Engineer: The target is the bacterial PTS fructose transporter subunit IIA.

Target sequence: MSTPLITADLVAVDLDATDRDDATRQLIELLTAAGRVTDADGFHADVRAREAQMATGMPGGVGLPHARSAHVVEPSLAVGKLRQGVDWGAPDGPARLVFLIAAPDGAHGDHLKILAALARRLIHESFRTSLLEASDPATVADIVSREVVVS

Starting binder: QDEIFPWMVRLPRMFVPLDEKELNSFNDFVKKIKKMGLTEEQLEKVFEYLLEYASDEFKKGDFEYPLEEILQ

The predicted pose of the binder on its target:
């Protein structure tokens, strides 16, 4: 039995963040509390390093911070619904949905597979809207678990 | 799907580092797809193909063969 990619504990439905570092830190706190990350500061540094290469904002109000890291125990996805839009470098405006993707170092392509699975659904406005309209973490986790299938 | 082309343009940067030649080949492919006036269903099939074979196809730069099969 494999560890699920996402659970309700990895979702923040009303994330009050000032910038992408603040939002990322809060999502890493969820991962750390759930035992998915062993060194929160170390993982945050890895995410920052990836973000500095190129900002991960995508069209439709989405941020996709991610990293492979020695500090990640299992492939994991944390989701934040931002209270206000935060600049994530997307061409069309600030992010309202953030998907933090954490993959163990040494696993071949795990984070790329999660990115692809997310991209398949995130191009559709109906999927983004269903997450934005969900009022509780369990509903968000359920939608993501059903729709984001890693093969 | 308004987001599908902007997402396509950013795919290589999200998935795998590409050199200048590889990126130019990919960008030429996206320009071609955009000009073809494909249906929404056809565009989704192209996008799905790119997602499934991203690391291989981005580096190979040979998009014409799979495109012909997808659009028969």
């Amino acid at each position: 039995m494999s560890t699920p990619l996402i659970t309700a504990d990895l979702v923040a439905v009303d994330l009050d963040a000032t910038d992408r570092d603040d939002a990322t830190r809060q999502l890493i706190e969820l991962l750390t509390a759930a035992g998915r990350v062993t060194d929160a500061d170390g993982f945050h540094a890895d995410v920052r390093a990836r973000e500095a290469q190129m900002a991960t904002g995508m069209p439709g109000g989405v941020g996709l911070p991610h990293a492979r890291s020695a500090h990640v125990v299992e492939p994991s996805l944390a989701v934040g619904k931002l209270r206000q839009g935060v600049d994530w470098g997307a061409p069309d405006g600030p992010a309202r949905l953030v998907f933090l993707i954490a993959a163990p170092d040494g696993a071949h392509g795990d984070h790329l597979k999660i990115l692809a699975a997310l991209a398949r659904r995130l191009i559709h406005e109906s999927f983004r809207t269903s997450l934005l309209e969900a009022s509780d973490p369990a509903t968000v986790a359920d939608i993501v678990s059903r729709e984001v299938v890693v093969s | 799907q308004d987001e599908i082309f902007p997402w396509m343009v950013r795919l290589p940067r999200m998935f795998v580092p590409l050199d200048e030649k590889e990126l130019n080949s990919f960008n030429d492919f996206v320009k071609k797809i955009k000009k073809m006036g494909l249906t929404e269903e056809q565009l989704e099939k192209v996008f799905e193909y790119l997602l499934e074979y991203a690391s291989d196809e981005f580096k190979k730069g040979d998009f014409e063969y799979p495109l012909e099969e997808i659009l028969q």

Analyst: Every structure here is computed and every outcome is predicted from the modelled interface, not measured.

Engineer: What does F47H do? The binder's Phe47, in helix 3, rests against target Ala119 and Ile123.

Analyst: Predicted affinity decreases, so the starting design remains the reference, the best so far, on which variants are built. Histidine reaches the same pair, but its polar ring probably suits that hydrophobic surface less well.

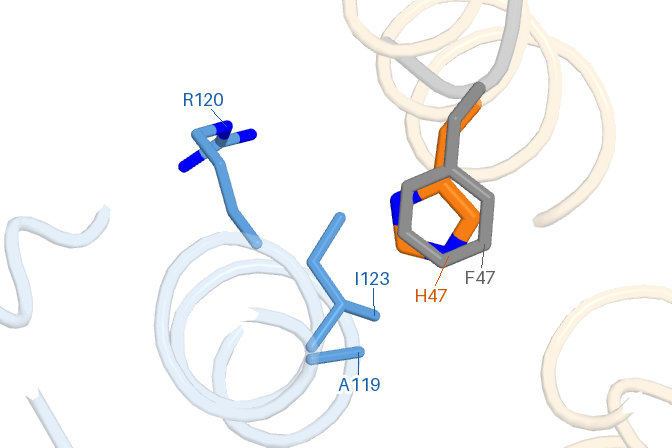
F47H beside target Ala119, Arg120 and Ile123, with the old side chain gray, the new one orange and target residues blue. The close-ups each come from a single predicted structure, whose polar contacts are dashed; the text goes by what most predictions agree on, which may be fewer bonds.

Engineer: And E48D/E52S? Binder Glu48 lies against target Arg120 and forms a salt bridge with it, while Glu52 only grazes it.

Analyst: The ranking is essentially unchanged, and the reference stays. Asp48 gives up the packing but keeps the salt bridge, suggesting that charge matters more than length here.

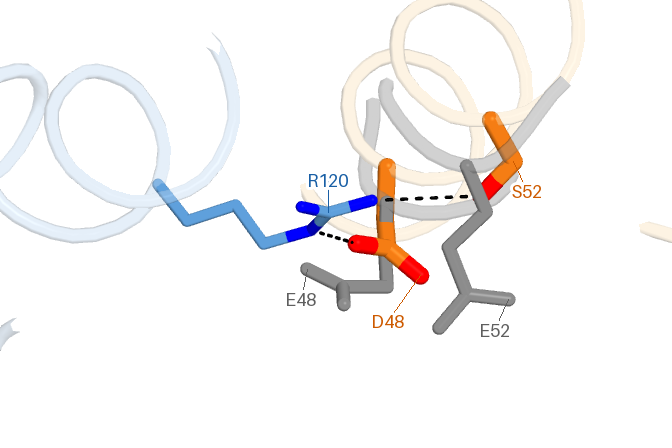
E48D/E52S beside target Arg120.

Engineer: Take Q1Y/W7I/L51D. Binder Gln1 hydrogen-bonds to target His124. Trp7, in helix 1, contacts target Met58, Pro59, Leu64, Ala119, Leu122 and Ile123, and hydrogen-bonds to Pro59's backbone. Leu51 covers target Ala116, Ala119 and Arg120.

Analyst: This variant ranks far lower and cannot be placed reliably. Losing the large ring or putting a charge against hydrophobic surface could each be responsible.

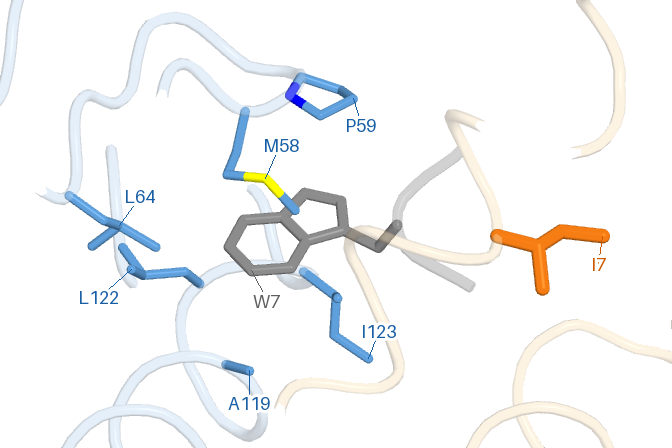
W7I, overlaid on the reference pose, with target Met58, Pro59, Leu64 and Ile123.

Engineer: How about F15M/S55V? Binder Phe15, in helix 1, touches target Leu112, Leu115 and Ala116, and Ser55, in helix 3, has no lasting contact.

Analyst: Predicted affinity increases greatly, making this the reference. Met15 keeps target Leu112 and Leu115, Val55 reaches target Lys113, and the binder's N-terminus rearranges its hydrogen bonds. A flexible methionine and added packing from valine may both help.

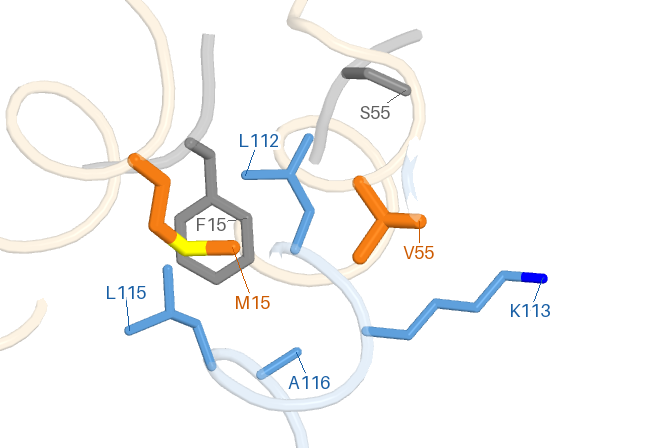
F15M/S55V with target Leu112, Lys113, Leu115 and Ala116.

Engineer: In L11F/M15F/L51A, binder Leu11 starts on target Met58, Met15 on those two target leucines, and Leu51 on target Ala116, Ala119 and Arg120. What happens?

Analyst: The modelled interaction gets much weaker. Phe11 adds target Leu115 and Ala119, but Phe15 keeps only target Leu115, and Ala51 only target Ala116. Lost coverage of that helix may outweigh the gain.

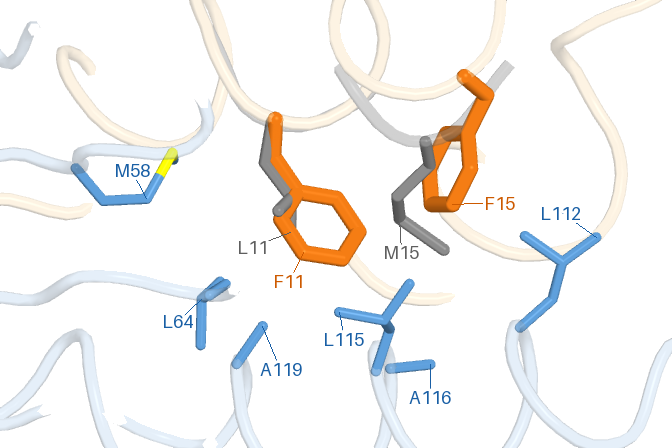
L11F/M15F with target Met58, Leu112, Leu115 and Ala119.

Engineer: How does F47N/E48Y fare? Binder Phe47 covers target Ala119 and Ile123, and Glu48 pairs with target Arg120.

Analyst: There is a decrease in predicted affinity. Asn47 hardly reaches target Ile123. Tyr48 lies against target Arg120 and hydrogen-bonds to it through its own backbone, while binder Glu52 takes over the salt bridge. The lost hydrophobic cover at 47 is a plausible cause, as with histidine.

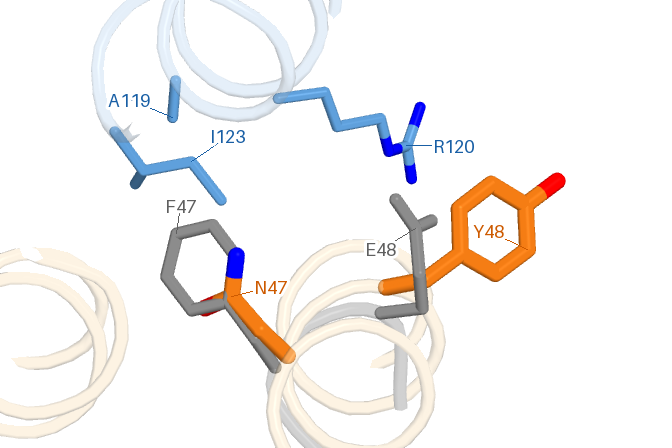
F47N/E48Y with target Ala119, Arg120 and Ile123.

Engineer: What about D2Y/E44H? Binder Asp2, in the N-terminal loop, and Glu44, in helix 3, both hydrogen-bond to target His124, and Asp2 also to the backbone of target Glu125.

Analyst: It ranks lower. Tyr2 finds no stable partner, and His44 only brushes target Ile123 and His124. The missing hydrogen bonds are a likely cause.

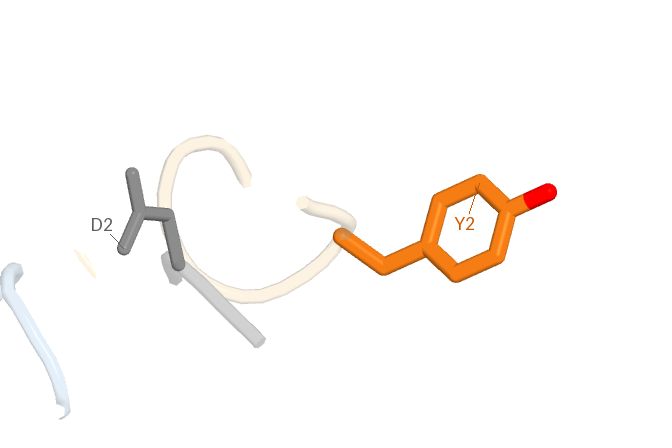
D2Y, with the reference binder overlaid on the new pose and no target residue near enough to draw.

Engineer: And W7L/M15I? Binder Trp7 sits in its hydrophobic pocket, which now includes target Val62, and Met15 meets target Leu112 and Leu115.

Analyst: Predicted affinity decreases sharply, with no trustworthy pose. Leucine probably underfills the pocket, though branched Ile15 may contribute.

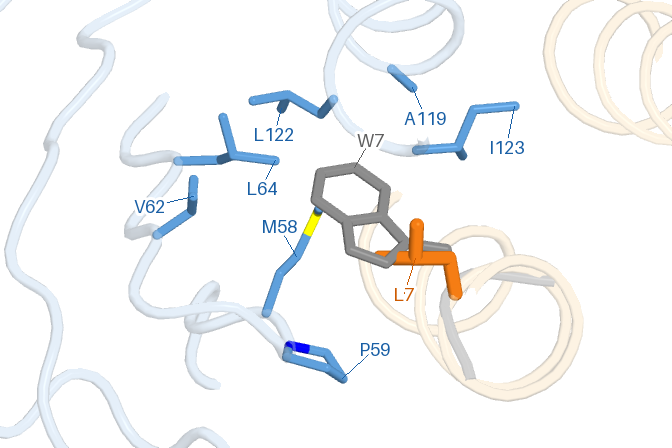
W7L with target Met58, Pro59, Val62, Leu64 and Leu122.

Engineer: Consider W7Q/R10F/E44P. Binder Trp7 fills that pocket, and Glu44 bonds to target His124. Binder Arg10 touches target Met54, Met58 and Pro91 and hydrogen-bonds to the target backbone at Ala55, Gly57 and Gly89.

Analyst: The modelled interaction gets weaker. Gln7 keeps the bond to target Pro59 but packs against only Met58 and Ile123. Phe10 lies along the target loop from Met54 to Pro59 without arginine's hydrogen bonds, and Pro44 has no stable contact. Any of these losses could matter.

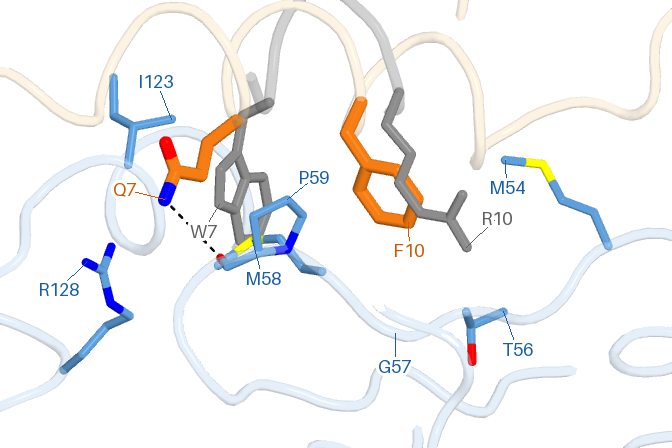
W7Q/R10F with target Met54, Met58, Pro59 and Ile123.

Engineer: What does W7I do alone, replacing the ring that touches seven target residues?

Analyst: It ranks far lower. Ile7 reaches only target Met58 and Ile123 and loses the hydrogen bond to Pro59, so being hydrophobic is apparently not enough. The glutamine variant keeps that bond and suffers less, hinting that it matters, although its other mutations blur the comparison.

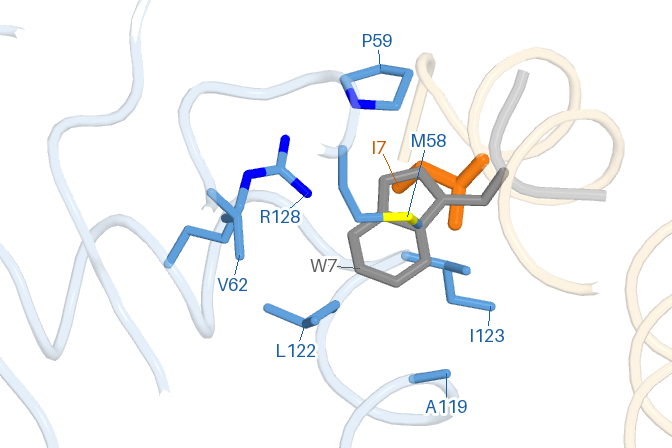
W7I with target Met58, Pro59, Val62 and Ile123.

Engineer: And E3T/V55Y? Binder Glu3 touches target Pro59 and Gly60, sits near the like charge of target Asp92, and shares a backbone hydrogen bond with target Ile123. Val55 rests on target Lys113.

Analyst: Predicted affinity decreases. Thr3 shifts to target Ile123 and Arg128, Tyr55 shifts to target Leu112, and binder Gln1 and Asp2 lose hydrogen bonds. Those disturbances may outweigh any relief from charge repulsion.

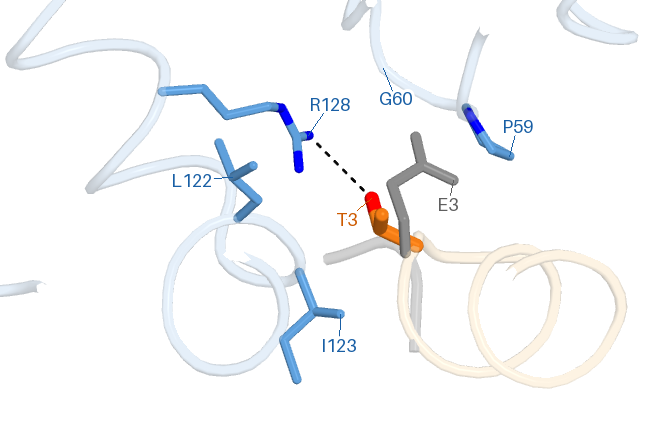
E3T with target Pro59, Gly60, Ile123 and Arg128.

Engineer: What about E3P/E44I/E48L? These binder glutamates meet, in order, the target's Pro59 loop, His124 and Arg120.

Analyst: This gives a weaker modelled interaction. Pro3 moves to target Arg128, Ile44 only skims target Ile123 and His124, and Leu48 touches target Arg120 without a salt bridge. Nonpolar contact seems a poor substitute for those polar pairings.

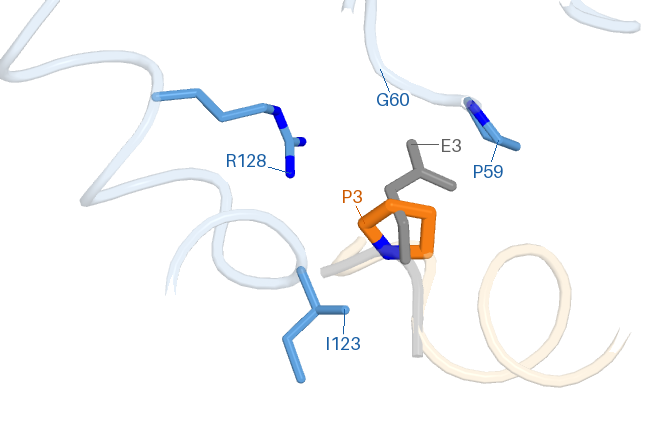
E3P with target Pro59, Gly60, Ile123 and Arg128.

Engineer: Take L11M/M14I, both in helix 1. Binder Leu11 touches target Met58. Met14 contacts target Met54, Thr56, Leu64 and His66, and its backbone hydrogen-bonds to target Arg50.

Analyst: The variant ranks much lower, and its pose is too uncertain to show contacts. Isoleucine, shorter and branched near the backbone, may not fit where Met14 does, but this pair cannot separate the two mutations.

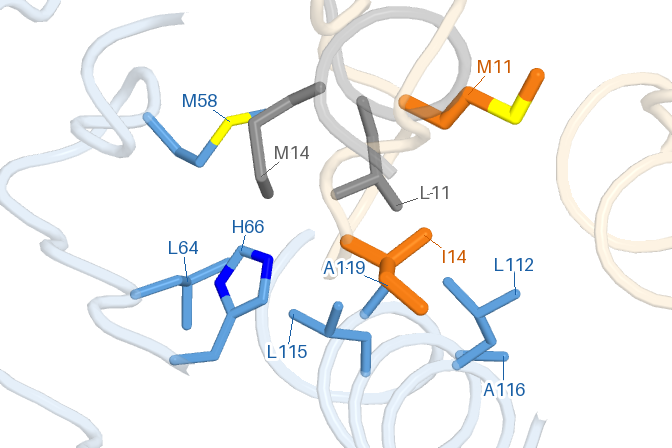
L11M/M14I, overlaid on the reference pose, with target Met58, Leu64, His66 and Leu115.

Engineer: How about E3Q/I4V/L11Y? Binder Glu3 lies on target Pro59 and Gly60, Ile4 on target Ile123, and Leu11 on target Met58.

Analyst: Predicted affinity decreases. Gln3 and Val4 keep those contacts, while Tyr11 adds target Leu115, Ala119 and a hydrogen bond to Ala116's backbone. However, both bonds to target His124 disappear, as does Val55's contact with target Lys113. The bulky ring may nudge the binder out of position.

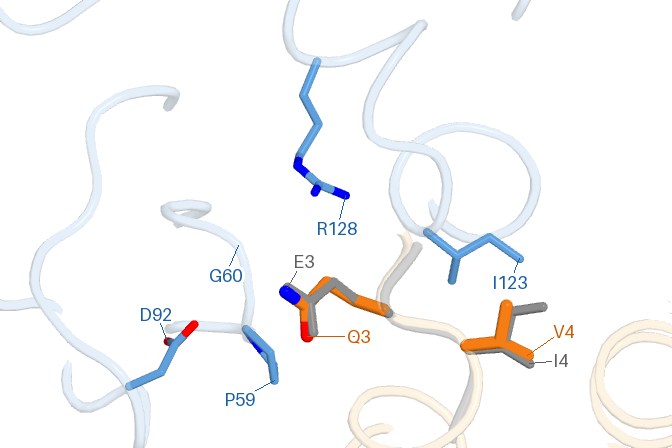
E3Q/I4V with target Pro59, Gly60, Asp92 and Ile123.

Engineer: And L11M/E48D/Y49K? Binder Leu11 touches target Met58, Glu48 pairs with target Arg120, and Tyr49, in helix 3, has no lasting target contact.

Analyst: The modelled interaction gets stronger, and this becomes the reference. Met11 spans target Met58, Leu64, Leu115 and Ala119, Asp48 keeps the salt bridge, and Lys49 finds no partner. Methionine's flexible reach is the likeliest explanation, though no variant isolates it. That also points to Ile14 as the problem in L11M/M14I.

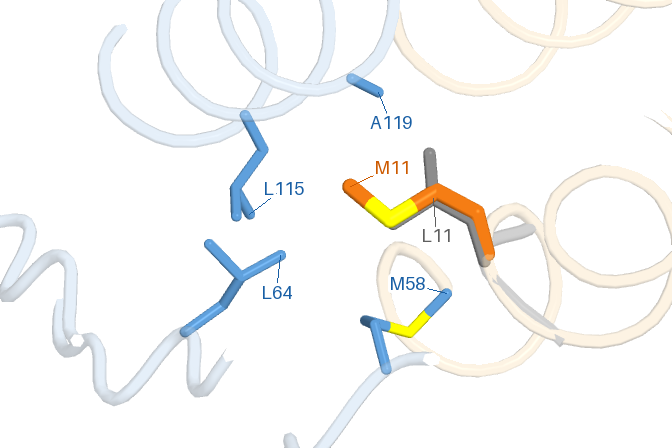
L11M with target Met58, Leu64, Leu115 and Ala119.

Engineer: What happens with D2E/M14I/E57Y? Binder Asp2 bonds to target His124 and Glu125, Met14 reaches target Met54, Thr56, Leu64 and His66, and Glu57, in a loop, touches target Leu112.

Analyst: It ranks lower. Glu2 and Tyr57 have no stable contacts, and Ile14 trades target Leu64 and His66 for Met58. This fits a need for length at 14, although all three mutations lose something.

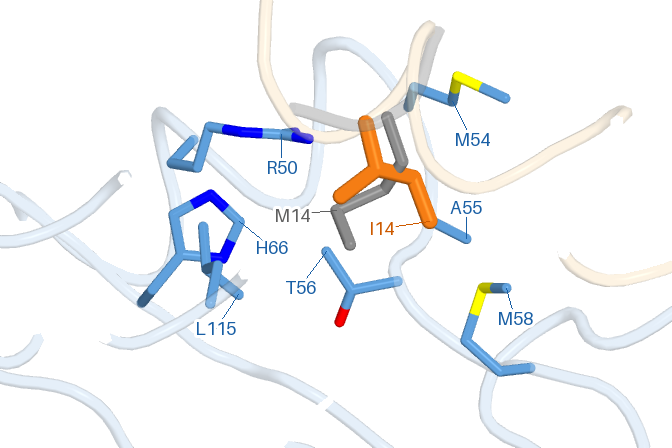
M14I with target Met54, Thr56, Met58 and His66.

Engineer: And K59G? Binder Lys59 sits in a loop with no consistent target contact.

Analyst: Predicted affinity increases, so this becomes the reference. Gly59 makes no stable contact either, so the contacts do not explain the gain.

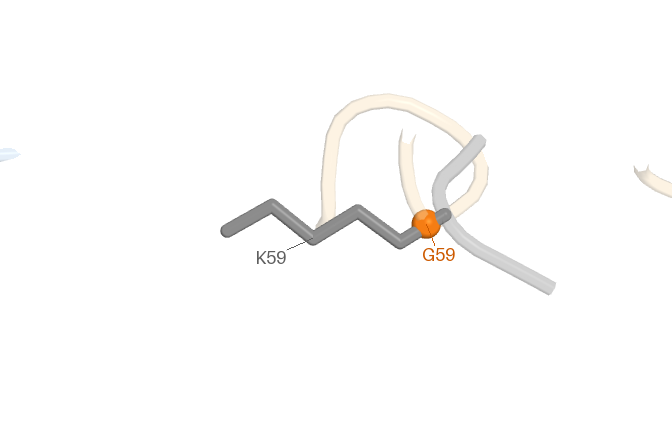
K59G, with no target residue near enough to draw.

Engineer: Which design ranks highest overall?

Analyst: That one, carrying L11M/F15M/E48D/Y49K/S55V/K59G. It ranks far higher than the start, and its interface is predicted with confidence.

Final binder: QDEIFPWMVRMPRMMVPLDEKELNSFNDFVKKIKKMGLTEEQLEKVFDKLLEYAVDEFGKGDFEYPLEEILQ

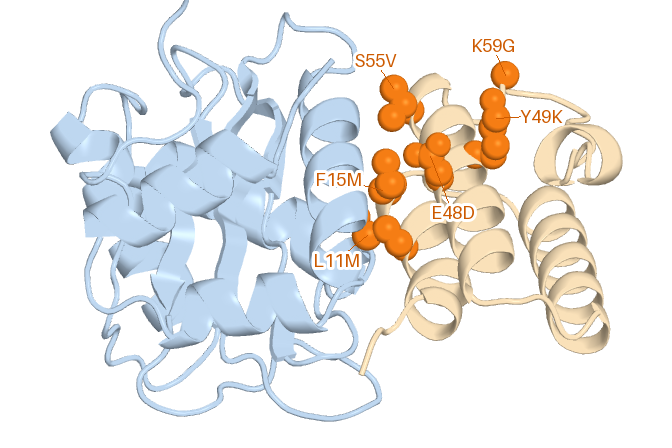
The final complex, with the target pale blue, the binder pale orange and side chains that differ from the start as orange spheres.

Engineer: What does this target want from a binder?

Analyst: On binder helix 1, the predictions favor tryptophan at 7, filling the hydrophobic pocket and bonding to target Pro59's backbone. They also favor flexible methionines at 11, 14 and 15, and Arg10 bonding to the target's loops, though that evidence comes from combined mutations.

On helix 3, they favor hydrophobic Phe47, Leu51 and Val55 along the target helix from Leu112 to Ile123, an acid at 48 for target Arg120, and Glu44 for target His124. They disfavor smaller residues at 7 and polar ones at 47. Less certainly, they disfavor aromatic rings at 11 and 15, isoleucine at 14, and a small or charged residue at 51.